User: A leucine at the end of a helix, just before two glycines, marks this site on a BadM/Rrf2 family transcriptional regulator from Sinorhizobium.

Target: MSDTRLARMLHVLVHMHLLGGGETSETIAKMLNTNPVVVRRTMAALKEKGIVRSAGGRSGGWRIAKGADEITVEQVHDALQTGSAFSIALSRDHITCPVEGAVNTFLDQAMADAERALRTRFAGTTIQDLANAFV

Starting nanobody: EVQLVESGGGLVQPGGSLRLSCAASDYDVSKYNNGWYRQAPGKGREFVAAIIIGGSTNYADSVKGRFTISRDNSKNTVYLQMNSLRAEDTAVYYCAALELGPGDKMYWGQGTQVTVSS

Predicted complex (target, then binder):
């Protein structure tokens, strides 16, 4: 998967935590190899979920809004709305076909099982846990 | 390799002041995030203050208004001015530098003792 937003945002949140909780949109844009407009949109998604808050005036800063031990990887993943990690397209050629229905049911269940395993791993890891590798 | 050497610690009475210095070698302080952390006996290492690459600063709530972090690029040195010291400020103070990018590292000095006697 080429979408690196989760990994990069986890990286940013760990940096913010280690440095007292704040960063500017410009600094974050450099970390994300992007521009401040994209940063503001991404950080707004985290703000909506209570992970970060706006700080400062015209320069536009961001701060972690709750304890690093209260922010799970799952919460960050869900806030970014990156979708399922496992996506196998289902066929809809013949909606009443029993064989197509059985194959689609199996694929749906397999993908759901994999997603649950991933979410469990993400829910078990916090920003504090990730930051502890540096202390 | 990055090396950080703290100095300026010592014994001081409550209400007193100290200035800690962190002399850096093998890196340019202006190109890293720099911070001060402290560890009291029996406690974990806690954040005190940081100065970010762009010049903005962050402080722990417990030290806001009393401590000031600053940087002198010509001396490649980061400072912590500590005023109105209290007994609870007693700790070993560590200077740190955080490298940005893949494989980020946090570099630590050896620490300097600050003791505020009541």
């Amino acid at each position: 998967m080429s979408d690196t937003r989760l990994a990069r945002m986890l990286h940013v949140l760990v940096h913010m935590h280690l440095l007292g909780g704040g960063e500017t949109s410009e600094t974050i844009a450099k970390m994300l190899n992007t521009n401040p407009v994209v940063v503001r949109r991404t950080m707004a998604a985290l703000k909506e979920k209570g992970i970060v808050r706006s700080a400062g005036g015209r320069s536009g800063g961001w701060r972690i809004a709750k304890g690093a031990d209260e922010i799970t990887v799952e919460q960050v993943h869900d806030a970014l709305q990156t979708g399922s990690a496992f996506s196998i397209a289902l066929s809809r050629d013949h909606i009443t076909c029993p064989v197509e229905g059985a194959v689609n049911t199996f694929l749906d269940q397999a993908m759901a099982d994999a997603e649950r395993a991933l979410r469990t791993r993400f829910a078990g890891t916090t920003i504090q846990d990730l930051a502890n590798a540096f202390v | 390799e990055v090396q950080l050497v703290e100095s300026g610690g010592g014994l001081v009475q409550p209400g007193g002041s100290l200035r800690l210095s962190c002399a850096a070698s093998d890196y340019d302080v202006s190109k890293y995030n720099n911070g001060w952390y402290r560890q009291a006996p029996g406690k974990g290492r806690e954040f005190v203050a940081a100065i970010i690459i762009g010049g903005s600063t962050n402080y722990a709530d417990s030290v806001k208004g009393r401590f000031t972090i600053s940087r002198d690029n010509s001396k490649n040195t980061v400072y912590l001015q500590m005023n109105s010291l209290r007994a609870e400020d007693t700790a070993v103070y560590y200077c740190a530098a955080l490298e940005l990018g893949p494989g980020d590292k946090m570099y630590w000095g050896q620490g300097t003792q600050v003791t505020v006697s009541s």

How do they meet?

Expert: That leucine is target L19, surrounded by binder N33, F47, A50, I52 and L98, with N58 hydrogen-bonding to its backbone. Nearby, the binder's CDR3 loop covers target H11, H15 and L18. Numbering is sequential along each chain, without an antibody scheme. All structures and binding effects here are computed, not measured, and may be mistaken.

User: What does N58M/D104E do?

Expert: It scores far below the start, with no reliable pose. Binder N58 hydrogen-bonds to target R63 as well as L19, and D104 to target H11 and H15. Methionine lacks the amide and glutamate moves the charge outward, so either could be responsible.

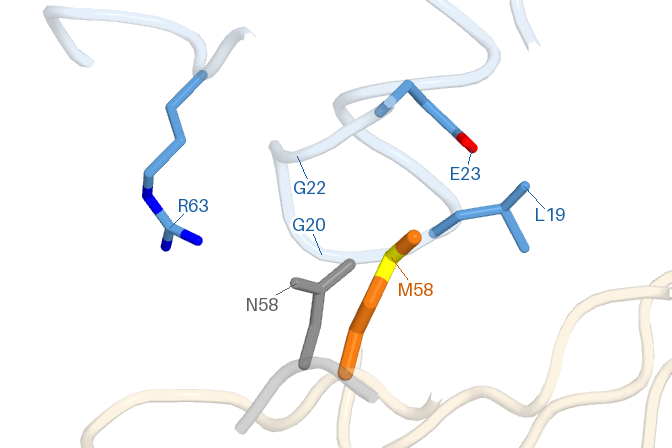
N58M near target L19, G20 and R63, with the old side chain gray, the new one orange and target residues blue. These views use one predicted model apiece and draw its polar contacts as dashes; the discussion ignores those that don't recur across predictions.

User: And E99D/D104F?

Expert: It comes out about level in the prediction, so the start remains the current lead. F104 lies against target H11 and H15 without aspartate's hydrogen bonds, suggesting that packing can replace them. D99 loses only a faint contact with target H15.

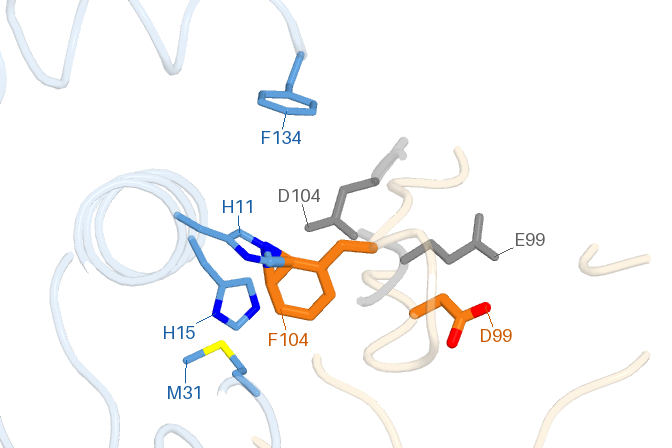
E99D/D104F with target H11, H15, M31 and F134.

User: What about L98Y/L100R?

Expert: This mutant underperforms badly in silico and cannot be placed confidently. L98 rests on target H15 and L19, where tyrosine may be too bulky. Arginine also adds a charge where L100 grazes target M31.

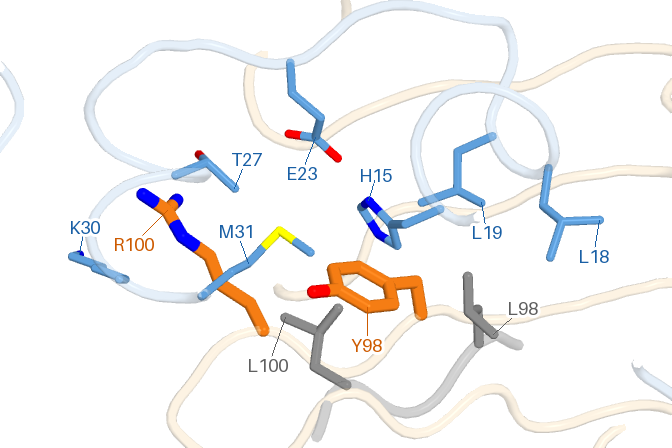
L98Y/L100R with target H15, L19 and M31.

User: L98M/E99D?

Expert: It scores about the same as the start and is not kept. Flexible, nonpolar M98 holds on to target L19 but loses H15, while binder M106 leaves target L18.

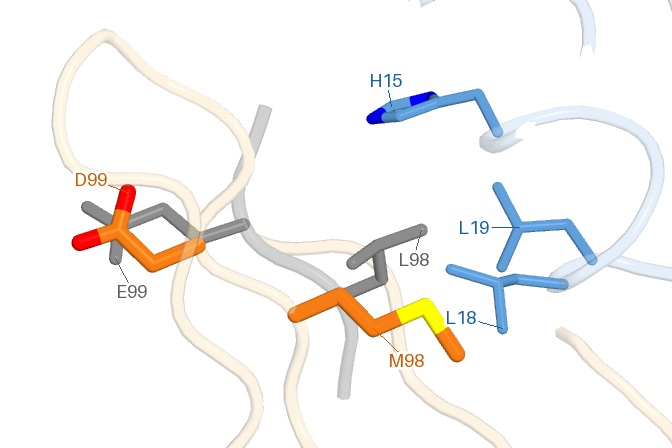
L98M/E99D beside target H15, L18 and L19.

User: How does N33L/M106R fare?

Expert: It comes out far behind in the prediction, without a dependable pose. Leucine may crowd target L19, which N33 touches, and arginine puts a charge where M106 covers the target's nonpolar L18.

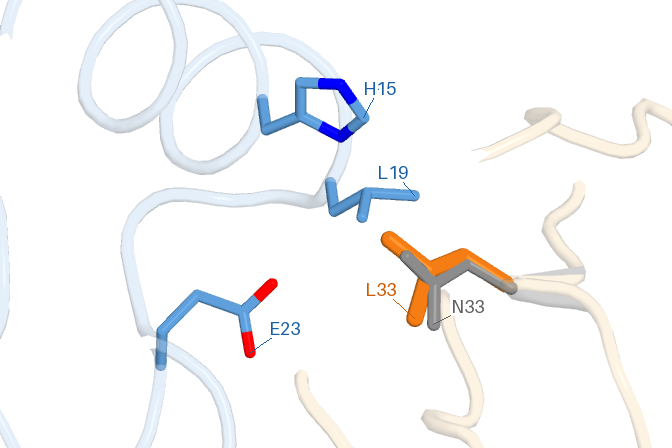
N33L overlaid on the earlier design's pose, near target H15, L19 and E23.

User: And N58L alone?

Expert: It scores far below the start, and its placement is uncertain. Leucine is close to asparagine in size but cannot hydrogen-bond through its side chain to target R63 or the L19 backbone, so those bonds probably matter.

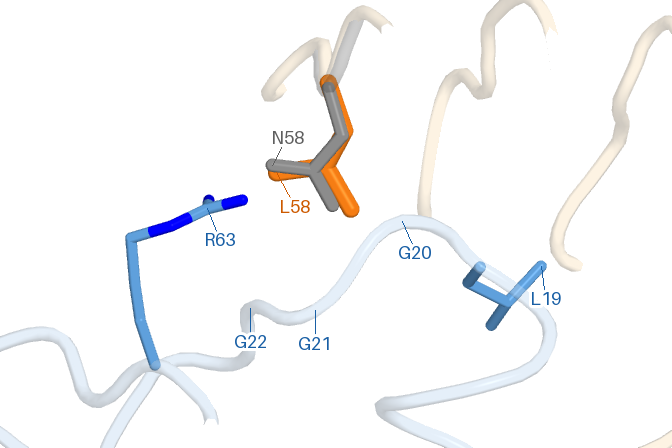
N58L overlaid on the earlier design's pose, near target L19, G20 and R63.

User: N33S/N58T?

Expert: This pair underperforms heavily in silico, again with no trustworthy pose. Both side chains stay polar but shorten. Serine may offer target L19 less contact, and threonine may fail to bridge the target's loop and R63.

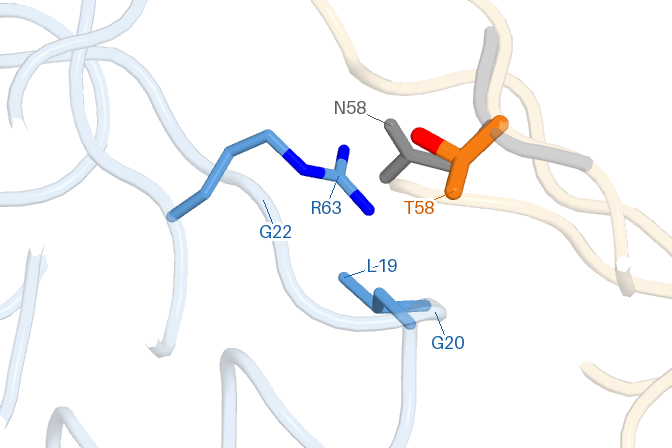
N58T with target L19, G20, G22 and R63.

User: What happens with D104L/M106V?

Expert: It scores roughly even with the start, which stays the current lead. L104 gives up the histidine hydrogen bonds and sits against target H15 and F134, while position 106 shifts from target L18 to F134. Binder N33 gains a hydrogen bond to target H15 and binder Y37 packs against target L18, perhaps compensating.

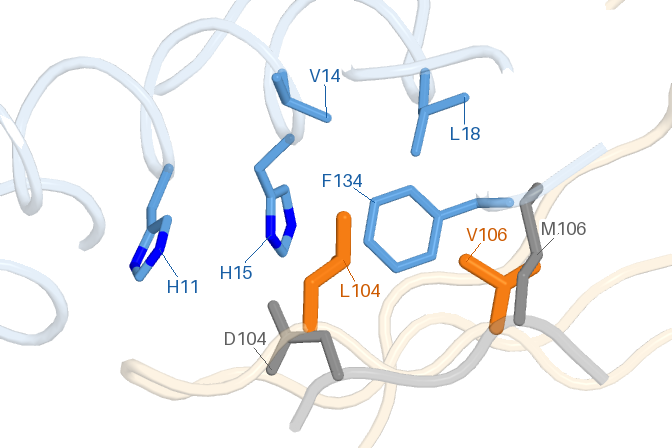
D104L/M106V among target H11, H15, L18 and F134.

User: N33T/L100F?

Expert: It comes out behind in the prediction. Threonine introduces a branch near the backbone beside target L19, and a ring replaces the leucine that brushes target M31. Without a reliable pose, the contacts cannot explain the drop.

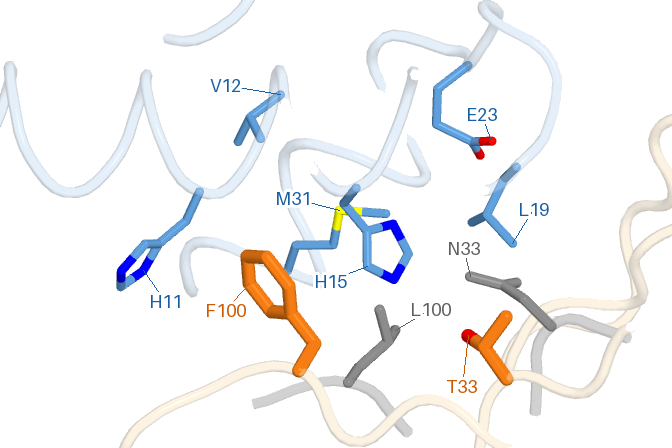
N33T/L100F with target H15, L19 and M31.

User: And N33G alone?

Expert: It outperforms the start in silico and becomes the current lead. Glycine hardly reaches target L19, but binder Y37 now packs against target V135, and binder I52 against target E23. Removing the side chain may let the surrounding surfaces settle closer.

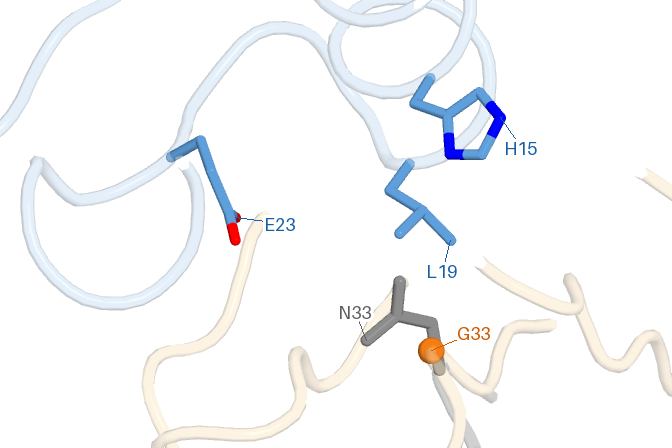
N33G near target H15, L19 and E23.

User: What does N34D/L98N do?

Expert: It scores far below the current lead, with no clear pose. L98 now covers target H15, L18 and L19, a largely nonpolar patch that probably suits asparagine poorly. Aspartate also brings a charge where N34 skims target L19.

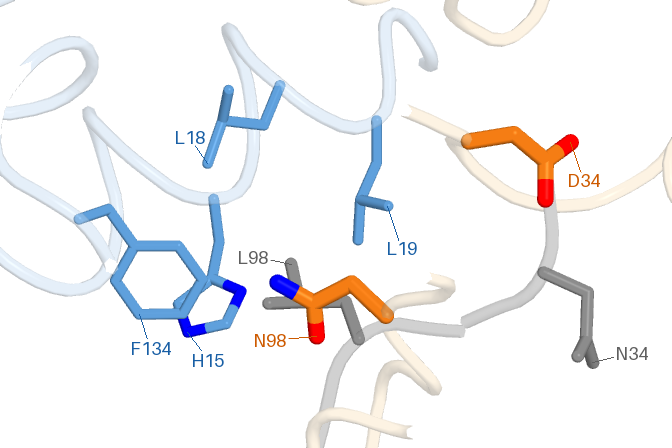
N34D/L98N with target H15, L18, L19 and F134.

User: I52V/D104M?

Expert: This mutant comes out ahead in the prediction, and both changes carry forward. V52 keeps isoleucine's contacts with target L19 and E23. M104 trades a hydrogen bond to target H15 for packing across V14, H15 and F134, a plausible fit for a flexible hydrophobic chain. Binder L100 also shifts from target H15 toward T27 and K30. Neither change can be credited alone.

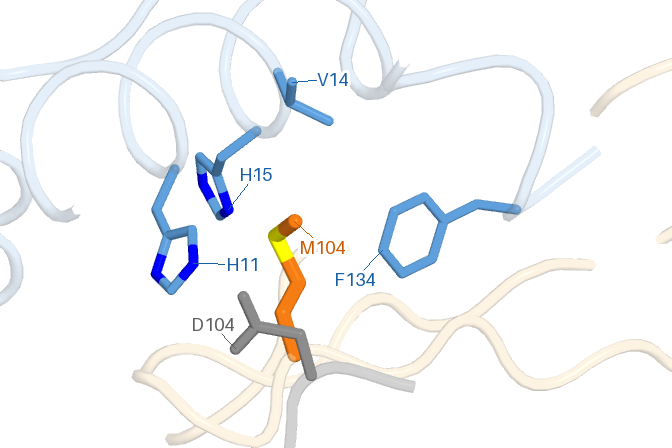
D104M among target H11, V14, H15 and F134.

User: How about L98V/L100R?

Expert: It underperforms the current lead by a wide margin in silico and lacks a convincing pose. Valine may be too short to cover target H15, L18 and L19. Arginine could be repelled by target K30, which L100 touches along with T27 and M31.

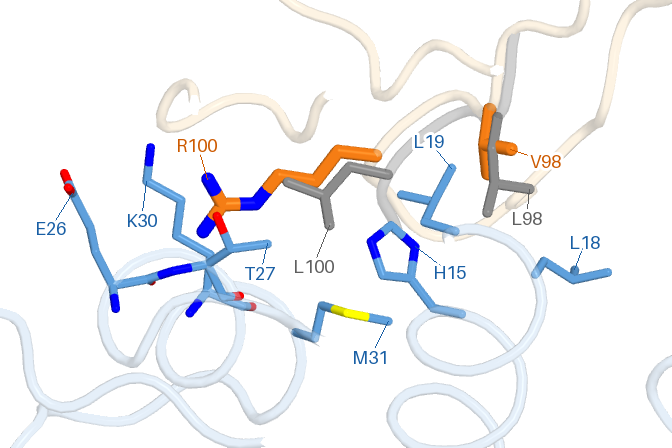
L98V/L100R overlaid on the earlier design's pose, near target H15, L18, L19 and K30.

User: S56L/L100Y?

Expert: It scores above the current lead and replaces it. S56 only grazes target T24, whereas L56 rests on both G22 and T24. Y100 keeps target T27 and M31, exchanges K30 for H15 and hydrogen-bonds to E23, as suits a ring with a polar tip. Binder N58 adds packing on target L19, and the binder's E99 backbone bonds to target H15. Either change, or both, could supply the gain.

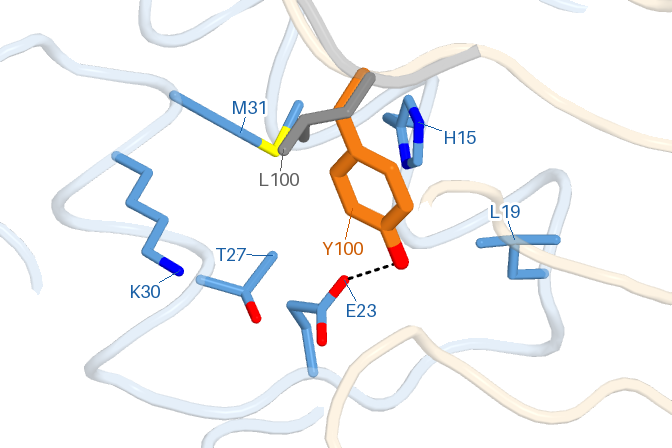
L100Y with target H15, E23, T27 and M31.

User: And L56V/Y100W?

Expert: It comes out behind in the prediction. V56 retains only a slight touch on target T24. W100 spreads over target H11, V12, H15, M31 and L32 and bonds to the M31 backbone, but the bond to target E23 disappears, as does binder E99's to target H15. The broader coverage apparently does not repay these losses.

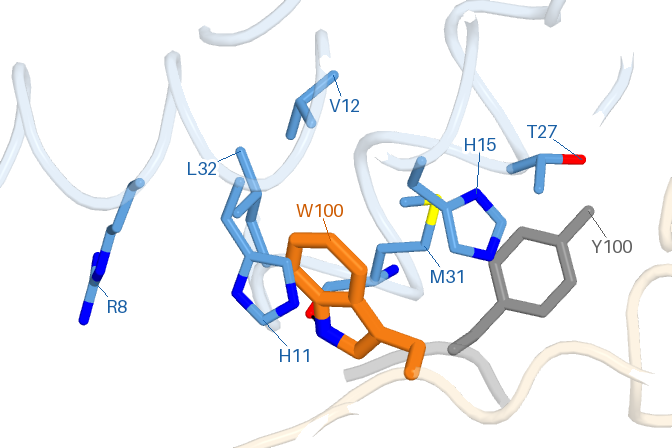
Y100W among target H11, V12, H15, M31 and L32.

User: L56G/M104R?

Expert: It scores far below the current lead. G56 loses its hold on target G22 and T24, while R104 lies on target H11 and H15, leaving V14 and F134. Binder N58's packing on target L19 and binder E99's bond to target H15 also go. Lost packing on both sides of the site is the likely cost.

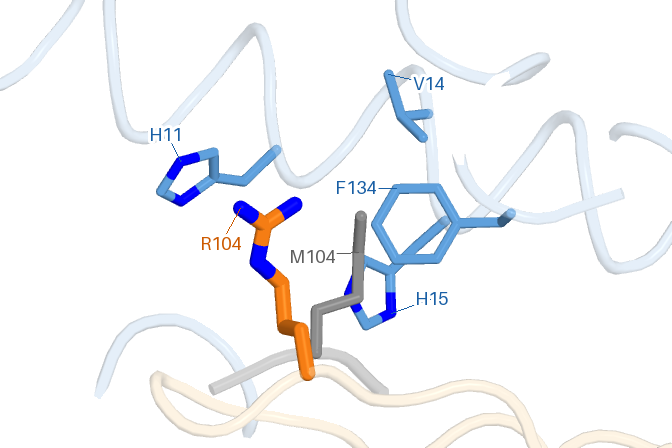
M104R beside target H11, V14, H15 and F134.

User: What about G33N/N58W?

Expert: It underperforms severely in silico, with no settled pose. Asparagine refills the space beside target L19. Tryptophan probably cannot match N58's fit against the target's loop or its hydrogen bonds to R63 and the L19 and G22 backbones.

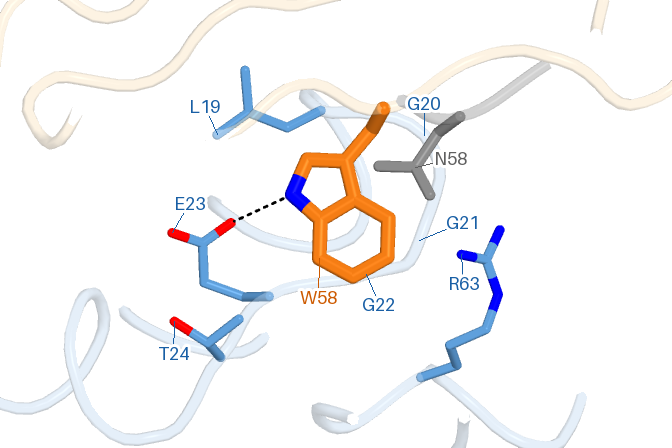
N58W near target L19, G20, G22 and R63.

User: Which design is best overall?

Expert: The mutant carrying N33G/I52V/S56L/L100Y/D104M comes out far ahead of the start in the prediction, with a confidently modelled interface.

Final sequence: EVQLVESGGGLVQPGGSLRLSCAASDYDVSKYGNGWYRQAPGKGREFVAAIVIGGLTNYADSVKGRFTISRDNSKNTVYLQMNSLRAEDTAVYYCAALEYGPGMKMYWGQGTQVTVSS

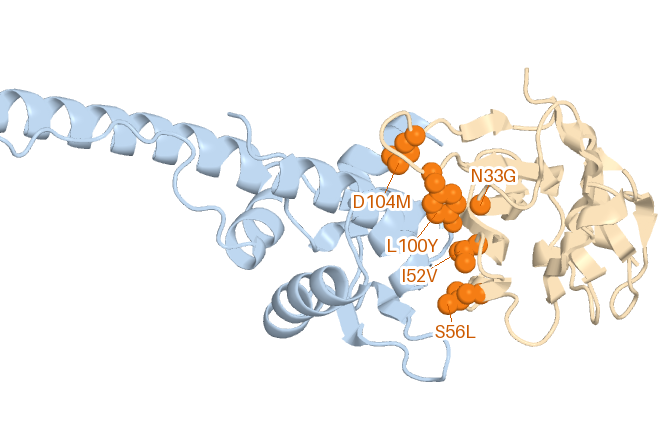
The final complex, with the target pale blue, the binder pale orange and side chains that differ from the start as orange spheres.

User: What does this target want from a binder?

Expert: The predictions favor a nonpolar cradle for target L19, formed by binder F47, A50, V52 and L98, beside an N58 amide that bonds to the target's backbone and R63. Binder Y37 and W108 add hydrogen bonds to the backbones of target L18 and F134 respectively, and binder M106 covers both residues. Glycine is favored at binder position 33, the only gain traced to a single change.

Around that core, paired changes point to leucine at 56 against target G22 and T24, tyrosine at 100 reaching target E23, and methionine at 104 over target V14, H15 and F134.

Above all, the predictions argue against replacing N58. Position 98 seems to need leucine or methionine rather than tyrosine, valine or asparagine. Shrinking L56, or placing arginine at 100, 104 or 106, also looks unfavorable, though each is seen only alongside another change.